The target is a bacterial PadR N-terminal domain-containing transcription regulator.

Target sequence: MEFITRLEEMLLIAIWKLKEEAYGVSINKQVSKLSDKNYTIGSLYFSLDQLYRKGLIDKSHGEPTPERGGRRKIYYSLTPEGEKALEAVRSLHAKLWGGVPDSINWSE

Starting antibody Fv, with each chain numbered sequentially: VH: EVQLVQSGPELKKPGASVKVSCKASGYTFTYNAINWVRQAPGQGLEWMGWISTNTRKLTYADDFKGRFVFSLDTSVSTAYLQISSLKAEDTAVYYCERYGPFYNWGQGTLVTVSS VL: DIQVTQSPSSLSASVGDRVTITCITSTDVGTLFNWYQQKPGKVPKLLISGGNRLQPGVPSRFSGSGSGTDFTLTISSLQPEDVATYYCLQRYGYPWTFGQGTKVEIK

A model of the two together, with the target as the first chain:
């Protein structure tokens, strides 16, 4: 199984949390808030496209709206492979932190 | 309201083919993959595989490679299961399911194969 | 294939009893694990996803626990409408596999 990057992990988690409301702007807001970084929407679209090419997410077009100049939103959702990739990362994190105290205090 | 409406029951003879439809409404069809699940009379649930409604990438469980074919018509938001060379042991209810996090189920399609 | 051993295959309990159903997988499936309810003559219904996430509209007497290989569905106080067959599903490895089911009846 190919490892995913930290940004890819945050994007997949954001998509999972946002459910039916996972589109570029909402995902960007979620990831920027969680990471305390200001990502450009363009850089996030690049990473989302990479996840799509890896088969970890699907995308679909919403209905055009006047507020967006008639453009359709692109909505994202996890595929079964995307959810499996998140579980693999979660499992790795549990293994890496296994036996490490909640407060890292190396007395002794 | 999200619905997956399947085609009606089918009565077939061995060797025939059947095509079960699963029409989605209440959400954007290409948003989620579709699972297919089989339940033979009086038996448990059996996962058959899934198909991406966007990319058409698919996976079949080994027991369903060959005679079982998943397909889509995205213009009518419909997934299909086609079973060729029907056998008596194919008698079952066939369900479609929207992949998570939502997991909506179709009502099932009974396919009966008898002489 | 990942084997899923569900126990018991059937049980009979009184209204108000605590009911526990167990599924054990042959390999670690993390939290990619679901519980389904199928009432007689009805389609299956998702109760619990991710091992412990109760689905909207499912009564709070249902709960799930476990991760990895050992999973438990609990009904804290059995009700007449809970008469059903319950299935677990691992969805980590292909093919995804259901447990064989647990038929729950009222005494």
């Amino acid at each position: 199984m190919e490892f995913i990057t930290r940004l890819e992990e945050m994007l997949l988690i954001a998509i999972w949390k946002l459910k039916e409301e996972a589109y570029g702007v909402s995902i960007n807001k979620q990831v920027s808030k969680l990471s305390d970084k200001n990502y450009t929407i363009g850089s996030l679209y690049f990473s989302l496209d990479q996840l799509y090419r890896k088969g970890l997410i699907d995308k679909s077009h919403g209905e055009p709206t006047p507020e967006r100049g008639g453009r359709r939103k692109i909505y994202y959702s996890l595929t079964p492979e995307g959810e499996k990739a998140l579980e693999a990362v979660r499992s790795l994190h549990a293994k890496l932190w296994g036996g490490v105290p909640d407060s890292i205090n190396w007395s002794e | 309201e999200v619905q997956l409406v399947q085609s009606g029951p089918e009565l077939k003879k061995p060797g025939a083919s059947v095509k079960v439809s699963c029409k989605a409404s209440g959400y954007t069809f290409t948003y989620n993959a579709i699972n297919w699940v089989r339940q033979a009379p009086g038996q448990g649930l059996e996962w058959m595989g899934w198909i991406s409604t966007n990319t058409r990438k698919l996976t079949y469980a080994d027991d369903f490679k060959g005679r079982f074919v998943f397909s889509l018509d995205t213009s009518v938001s419909t997934a299909y299961l086609q079973i060729s060379s029907l056998k008596a042991e194919d008698t079952a209810v066939y369900y479609c399911e929207r992949y998570g996090p939502f997991y909506n189920w179709g009502q099932g399609t009974l396919v009966t194969v008898s002489s | 294939d990942i084997q899923v051993t569900q126990s018991p295959s059937s049980l009979s309990a009184s209204v108000g009893d605590r009911v526990t159903i167990t599924c054990i997988t042959s390999t670690d499936v993390g939290t990619l694990f679901n519980w389904y309810q199928q009432k007689p003559g009805k389609v299956p219904k998702l109760l619990i996803s991710g091992g412990n996430r109760l689905q909207p509209g499912v009564p709070s007497r249902f709960s799930g626990s476990g991760s990895g290989t050992d999973f438990t569905l609990t009904i804290s106080s059995l009700q007449p409408e809970d008469v059903a067959t319950y299935y677990c599903l691992q969805r980590y490895g292909y093919p995804w596999t259901f447990g064989q089911g647990t038929k729950v009846e009222i005494k």

The structures and binding effects below all come from computation, and experiments might tell a different story.

## Variant 1: light W96Y

Light Trp96, in CDR-L3, rests against Pro80 in a target helix. Swapping it for tyrosine weakens predicted affinity. The variant cannot be placed reliably on the target, so its contacts are unknown. Proline rings sit well on aromatic faces, and the smaller tyrosine may simply cover this one less fully.

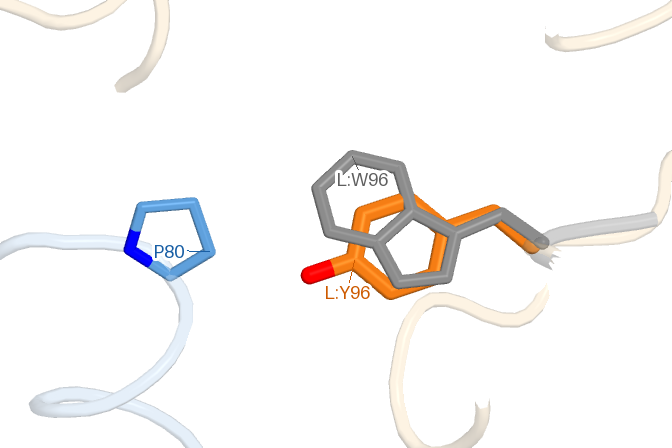
Light W96Y beside target Pro80, with the old side chain in gray, the new one in orange and target residues in blue. Dashes in these pictures mark polar contacts in a single prediction; only those that persist from model to model count as bonds in the text.

## Variant 2: heavy N54S

Heavy Asn54, in CDR-H2, lies against the target's strand residue Asp58 and hydrogen bonds to the backbone of target Lys59. Were the binder to take on N54S, the expected result would be better binding.

Serine keeps both interactions and adds hydrogen bonds to target Asp58 and, through its backbone, target Tyr52. Heavy Trp50 also gains contact with target Glu81. A short hydroxyl side chain probably lets the loop settle closer to the strand. N54S joins the parent sequence.

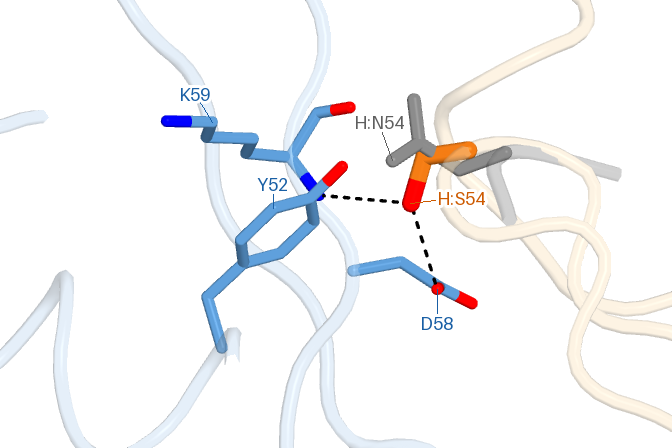
Heavy N54S with target Tyr52, Asp58 and Lys59.

## Variant 3: heavy A33R and T55M

Heavy Ala33, in CDR-H1, only grazes target Asp58 and Pro80, while heavy Thr55, in CDR-H2, leans on target Tyr52. According to the prediction, the double variant binds worse than the parent sequence.

Arg33 looks attractive, forming salt bridges with target Asp58 and Glu81 and touching Thr79 and Pro80. But Met55 makes only glancing contacts, and heavy Tyr31, Ser54 and Tyr99 lose packing against target Tyr76, Asp58 and Glu83, respectively. Light Arg53 also ends up near the like-charged target Lys19. The longer side chains may disturb the overall fit, though neither can be blamed individually.

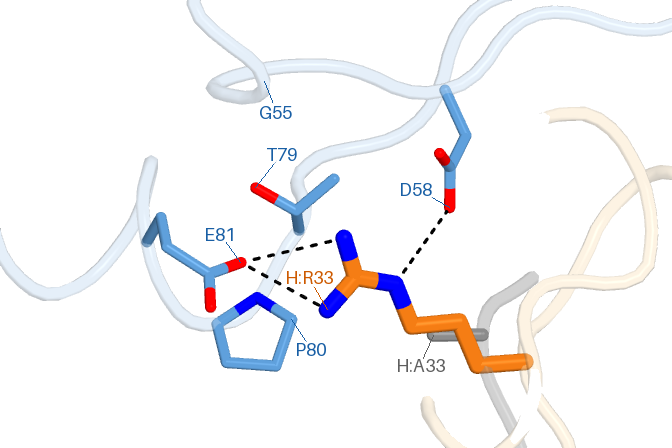
Heavy A33R with target Gly55, Asp58, Thr79, Pro80 and Glu81.

## Variant 4: heavy W50K and light W96Y

Heavy Trp50, in CDR-H2, covers target Thr79, Pro80 and Glu81, and light Trp96 also meets Pro80. When both swaps are introduced, the modelled complex is much weaker, and no dependable binding arrangement emerges. W96Y was already unfavorable alone, so the lysine's share is uncertain. Removing both indole rings plausibly strips the proline of its nonpolar cover.

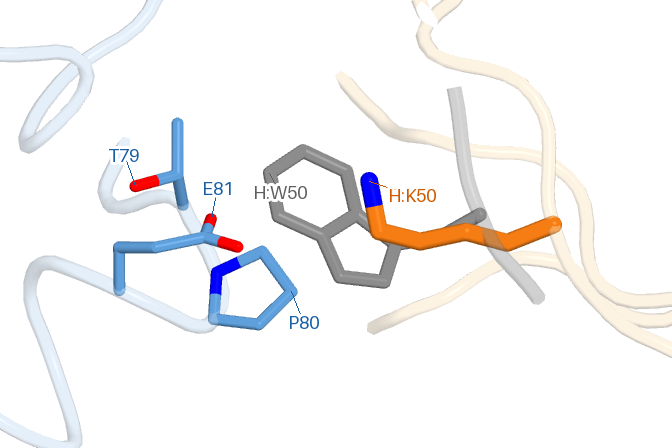
Heavy W50K with target Thr79, Pro80 and Glu81.

## Variant 5: heavy N32D

Heavy Asn32, in CDR-H1, just brushes target Asp58 and Ser77. The N32D swap lowers predicted affinity.

The aspartate makes no lasting contact, and its neighbors rearrange. Heavy Thr30 and Tyr31 pick up target Ser60, but Tyr31 loses its hydrogen bond to the target Lys19 backbone and its packing with Tyr76 and Ser77. A negative charge near target Asp58 may be pushing the loop aside.

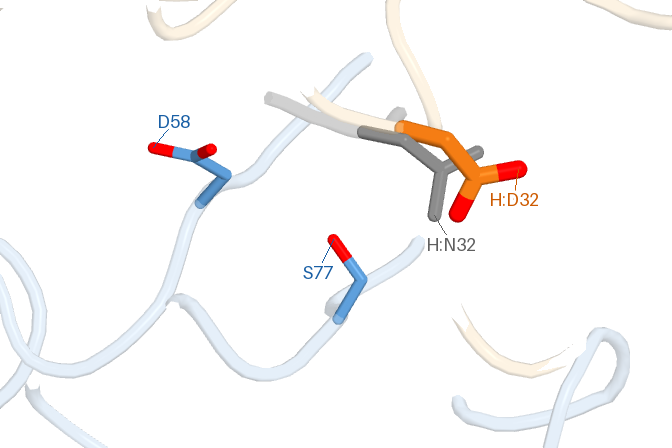
Heavy N32D with target Asp58 and Ser77.

## Variant 6: heavy W50Q

This swap changes only heavy Trp50, the ring lying over target Thr79, Pro80 and Glu81. With glutamine there, the computed result is a large loss of binding. Again there is no trustworthy structure to inspect. Together with the lysine variant, this suggests that a flexible, polar side chain cannot replace the broad, flat indole.

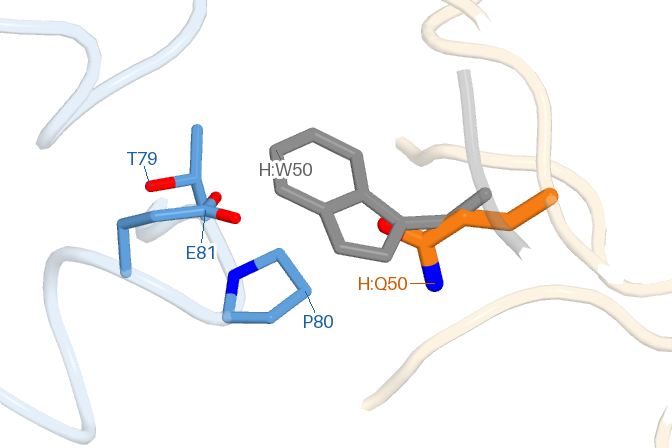
Heavy W50Q with target Thr79, Pro80 and Glu81.

## Variant 7: heavy T28S and S54R

Heavy Thr28, in CDR-H1, touches target Ser60, and heavy Ser54 hydrogen bonds with target Tyr52, Asp58 and Lys59. The prediction has this variant binding far worse than the parent sequence.

Its position on the target is unresolved. Arginine might seem a natural partner for target Asp58, but it could be too bulky for a site where serine outdid asparagine. A contribution from T28S cannot be excluded.

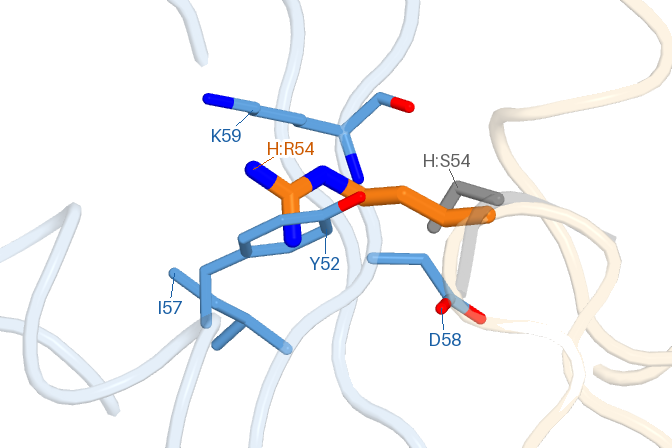
Heavy S54R, laid onto the earlier design's pose, with target Tyr52, Ile57, Asp58 and Lys59.

## Variant 8: heavy Y31F

Heavy Tyr31, in CDR-H1, nestles against target Tyr75, Tyr76 and Ser77. Its side chain hydrogen bonds to the target Lys19 backbone, and its own backbone bonds to Ser77. When Y31F is introduced, the modelled complex is about as tight as before.

Phenylalanine loses the Lys19 bond, keeps the rest and also touches target Glu20. The hydroxyl apparently adds little, and the parent sequence stays as it is.

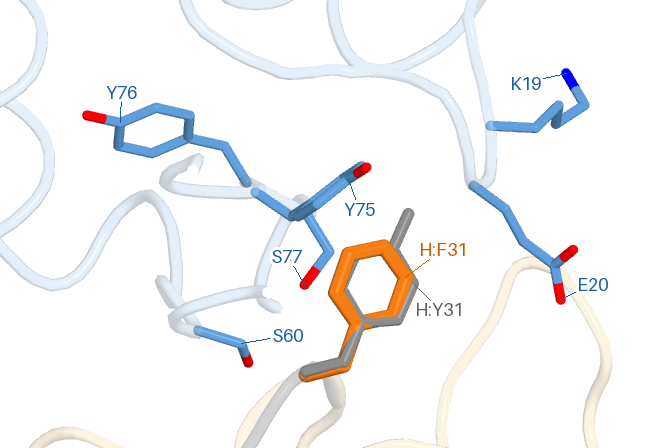
Heavy Y31F with target Lys19, Glu20, Ser60, Tyr75, Tyr76 and Ser77.

## Variant 9: heavy Y99R

Heavy Tyr99, in CDR-H3, lies along target Thr79, Pro80 and Glu83 and hydrogen bonds to that glutamate. Y99R sharply reduces predicted affinity, leaving no credible placement on the target. The nearby acid does not rescue arginine, perhaps because the ring's fit matters more and light Arg91 already pairs with target Glu83.

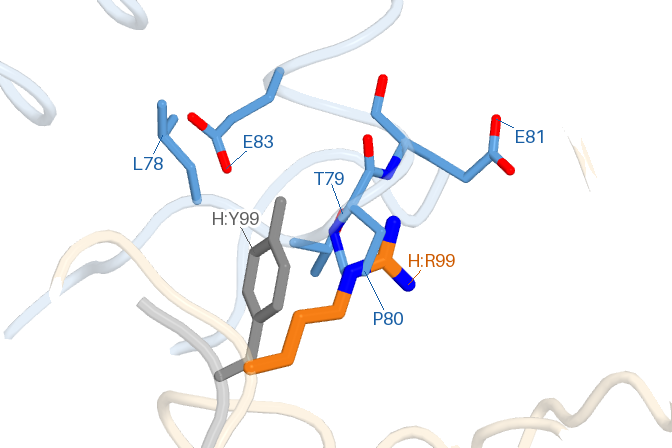
Heavy Y99R, laid onto the earlier design's pose, with target Leu78, Thr79, Pro80, Glu81 and Glu83.

## Variant 10: heavy T53A

Heavy Thr53, in CDR-H2, has only marginal contact with target Asp58. Were it to become alanine, binding would be expected to stay about the same. Alanine makes no persistent target contact, so this side chain seems to contribute little. The parent sequence keeps threonine.

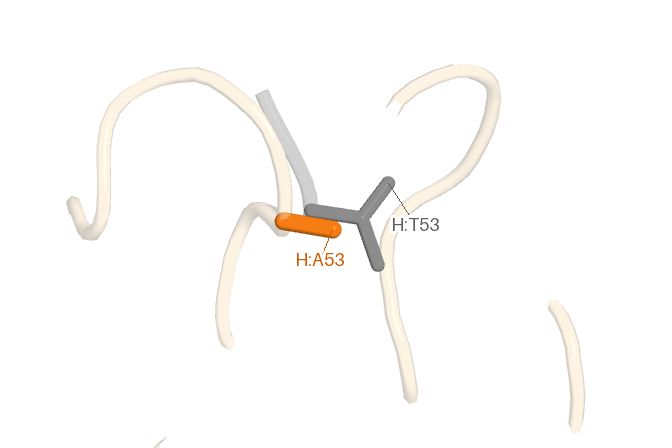
Heavy T53A, with no target residue near enough to be drawn.

## Variant 11: heavy Y31L

Heavy Tyr31 still sits against target Tyr75, Tyr76 and Ser77, with hydrogen bonds to Lys19 and Ser77. According to the prediction, the Y31L variant binds better than the parent sequence.

Leucine keeps target Tyr75 and Tyr76 and now reaches Lys59 and Ser60. Both hydrogen bonds disappear, as does the packing of heavy Tyr99 against target Glu83. Since phenylalanine was neutral, removing the hydroxyl is unlikely to explain the gain. A compact, branched side chain probably fits this surface better than a ring. Y31L is carried forward.

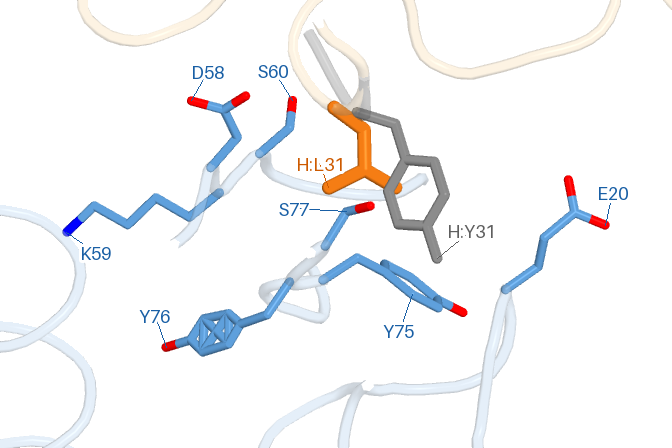
Heavy Y31L with target Glu20, Asp58, Lys59, Ser60, Tyr75, Tyr76 and Ser77.

## Variant 12: heavy L31F and light Y92S

Heavy Leu31 contacts target Lys59, Ser60, Tyr75 and Tyr76. Light Tyr92, in CDR-L3, lies against the target's helical Lys84 and hydrogen bonds to it through the backbone. With both swaps introduced, the computed complex is weaker.

Phe31 regains the backbone bond to target Ser77 but loses Lys59 and Tyr76. Ser92 retains the backbone bond to target Lys84 without the packing. The earlier results at heavy position 31 suggest that phenylalanine costs something, and the serine may too.

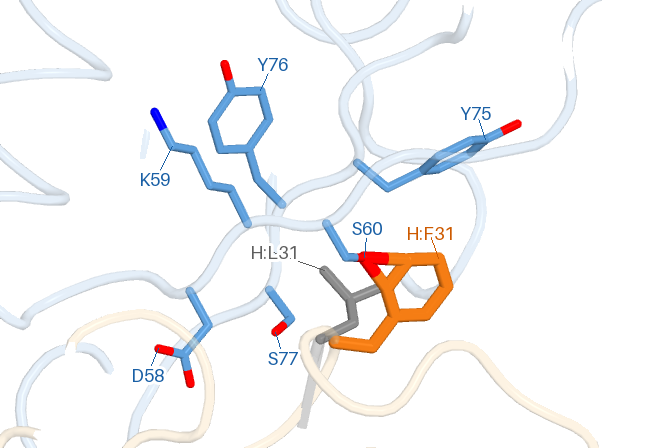
Heavy L31F with target Asp58, Lys59, Ser60, Tyr75, Tyr76 and Ser77.

## Variant 13: heavy F102Y and light Y92F

Heavy Phe102, in CDR-H3, rests on the target loop residue Glu20, and light Tyr92 on target Lys84. The pair of swaps leaves predicted affinity essentially unchanged. Both new rings preserve the old contacts, and the backbone bond to target Lys84 survives. The hydroxyls seem unimportant, although opposing effects could cancel. Neither swap is kept.

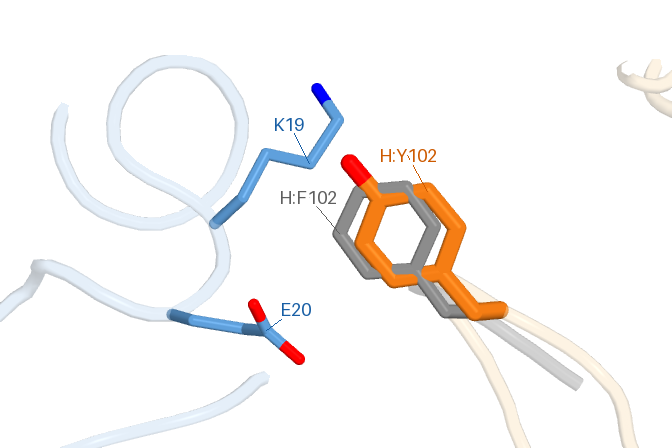
Heavy F102Y with target Lys19 and Glu20.

## Variant 14: heavy K57E

Heavy Lys57, in CDR-H2, hydrogen bonds to the backbone of target Arg53. Reversing its charge with K57E would be expected to cost binding.

Glutamate only skims target Gly55, and firmer contact between heavy Thr28 and target Ser60 does not compensate. The likely reason is that lysine can donate a hydrogen bond to a backbone carbonyl, while a carboxylate cannot.

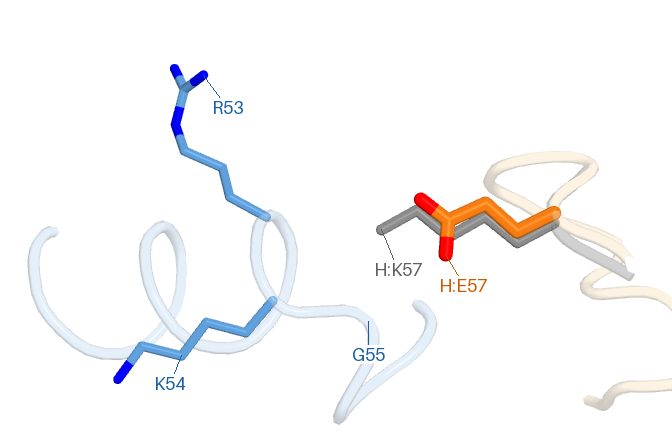
Heavy K57E with target Arg53, Lys54 and Gly55.

## Variant 15: heavy R98H and light T31I

Heavy Arg98, in CDR-H3, forms a salt bridge with target Glu20. Light Thr31, in CDR-L1, hydrogen bonds to target Glu87 through both side chain and backbone. This variant is predicted to bind much worse than the parent sequence.

Histidine, shorter and mostly uncharged, has no stable target contact. Isoleucine keeps the backbone bond and touches target Arg90, but has no hydroxyl to offer Glu87. Each target glutamate thus loses a side-chain partner, and either loss or both could be responsible.

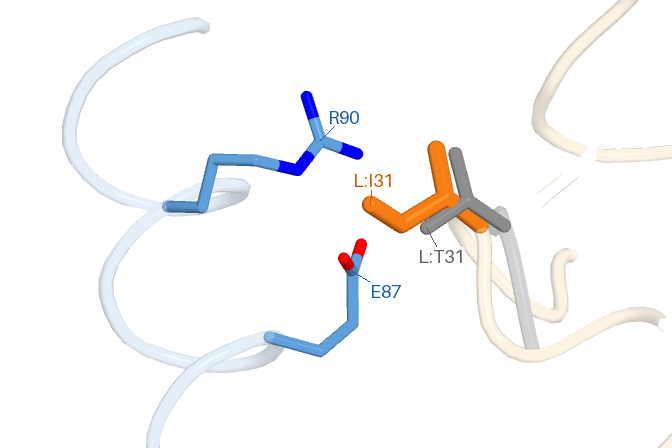
Light T31I with target Glu87 and Arg90.

## Variant 16: heavy T28D and A33L

Both positions are in CDR-H1, where heavy Thr28 now only grazes target Ser60 and heavy Ala33 hardly reaches target Asp58 and Pro80. When the two swaps are introduced, the modelled complex is tighter.

Asp28 hydrogen bonds to target Ser60 and Leu33 sits against target Pro80, although heavy Ser54 gives up its hydrogen bond to target Asp58. Turning marginal contacts into firm ones plausibly explains the gain, but the credit cannot be divided. Both swaps are kept.

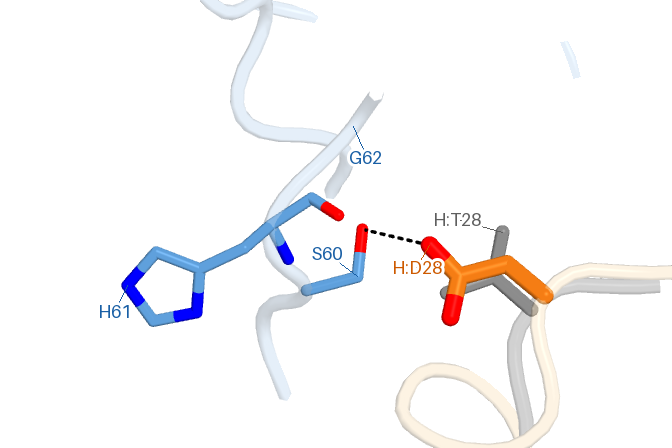
Heavy T28D with target Ser60, His61 and Gly62.

## The resulting design

The best design overall carries heavy T28D, Y31L, A33L and N54S, with the light chain unchanged. It is predicted to bind far better than the starting antibody, with moderate confidence in the modelled interface.

Final sequence: VH: EVQLVQSGPELKKPGASVKVSCKASGYDFTLNLINWVRQAPGQGLEWMGWISTSTRKLTYADDFKGRFVFSLDTSVSTAYLQISSLKAEDTAVYYCERYGPFYNWGQGTLVTVSS VL: DIQVTQSPSSLSASVGDRVTITCITSTDVGTLFNWYQQKPGKVPKLLISGGNRLQPGVPSRFSGSGSGTDFTLTISSLQPEDVATYYCLQRYGYPWTFGQGTKVEIK

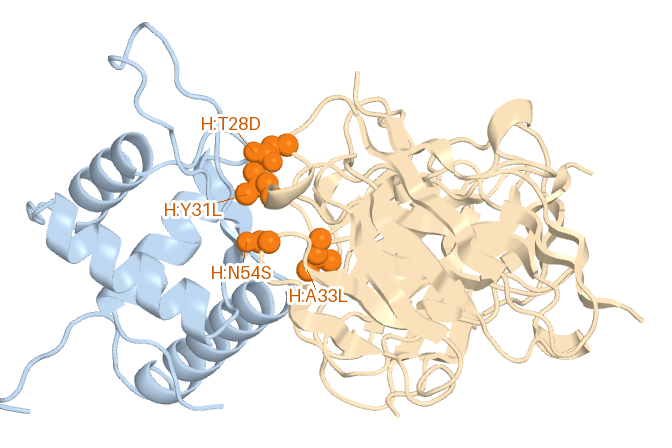
The whole final complex, with the target in pale blue, the binder in pale orange and side chains that differ from the start as orange spheres.

## What this target wants

The predictions favor broad nonpolar cover around target Pro80, supplied by heavy Trp50, heavy Tyr99 and light Trp96, with heavy Leu33 alongside. Near target Asp58 and Lys59 they favor a small polar serine at heavy 54. At heavy 31, against target Tyr75 and Tyr76, leucine does better than either ring tried. Heavy Asp28 offers target Ser60 a hydrogen bond, though it was tested only with Leu33.

They also favor keeping partners for the target's acids: heavy Arg98 for Glu20 and light Thr31 for Glu87, which were changed only together, and the untested light Arg91 for Glu83. Phenylalanine and tyrosine appear interchangeable at heavy 102 and light 92.

The swaps to avoid, by these predictions, are those that shrink or remove the rings around target Pro80 or put an acid at heavy 32 or 57. Adding a long positive side chain just because a target acid is nearby also looks unwise, since every variant that did so is predicted to bind worse.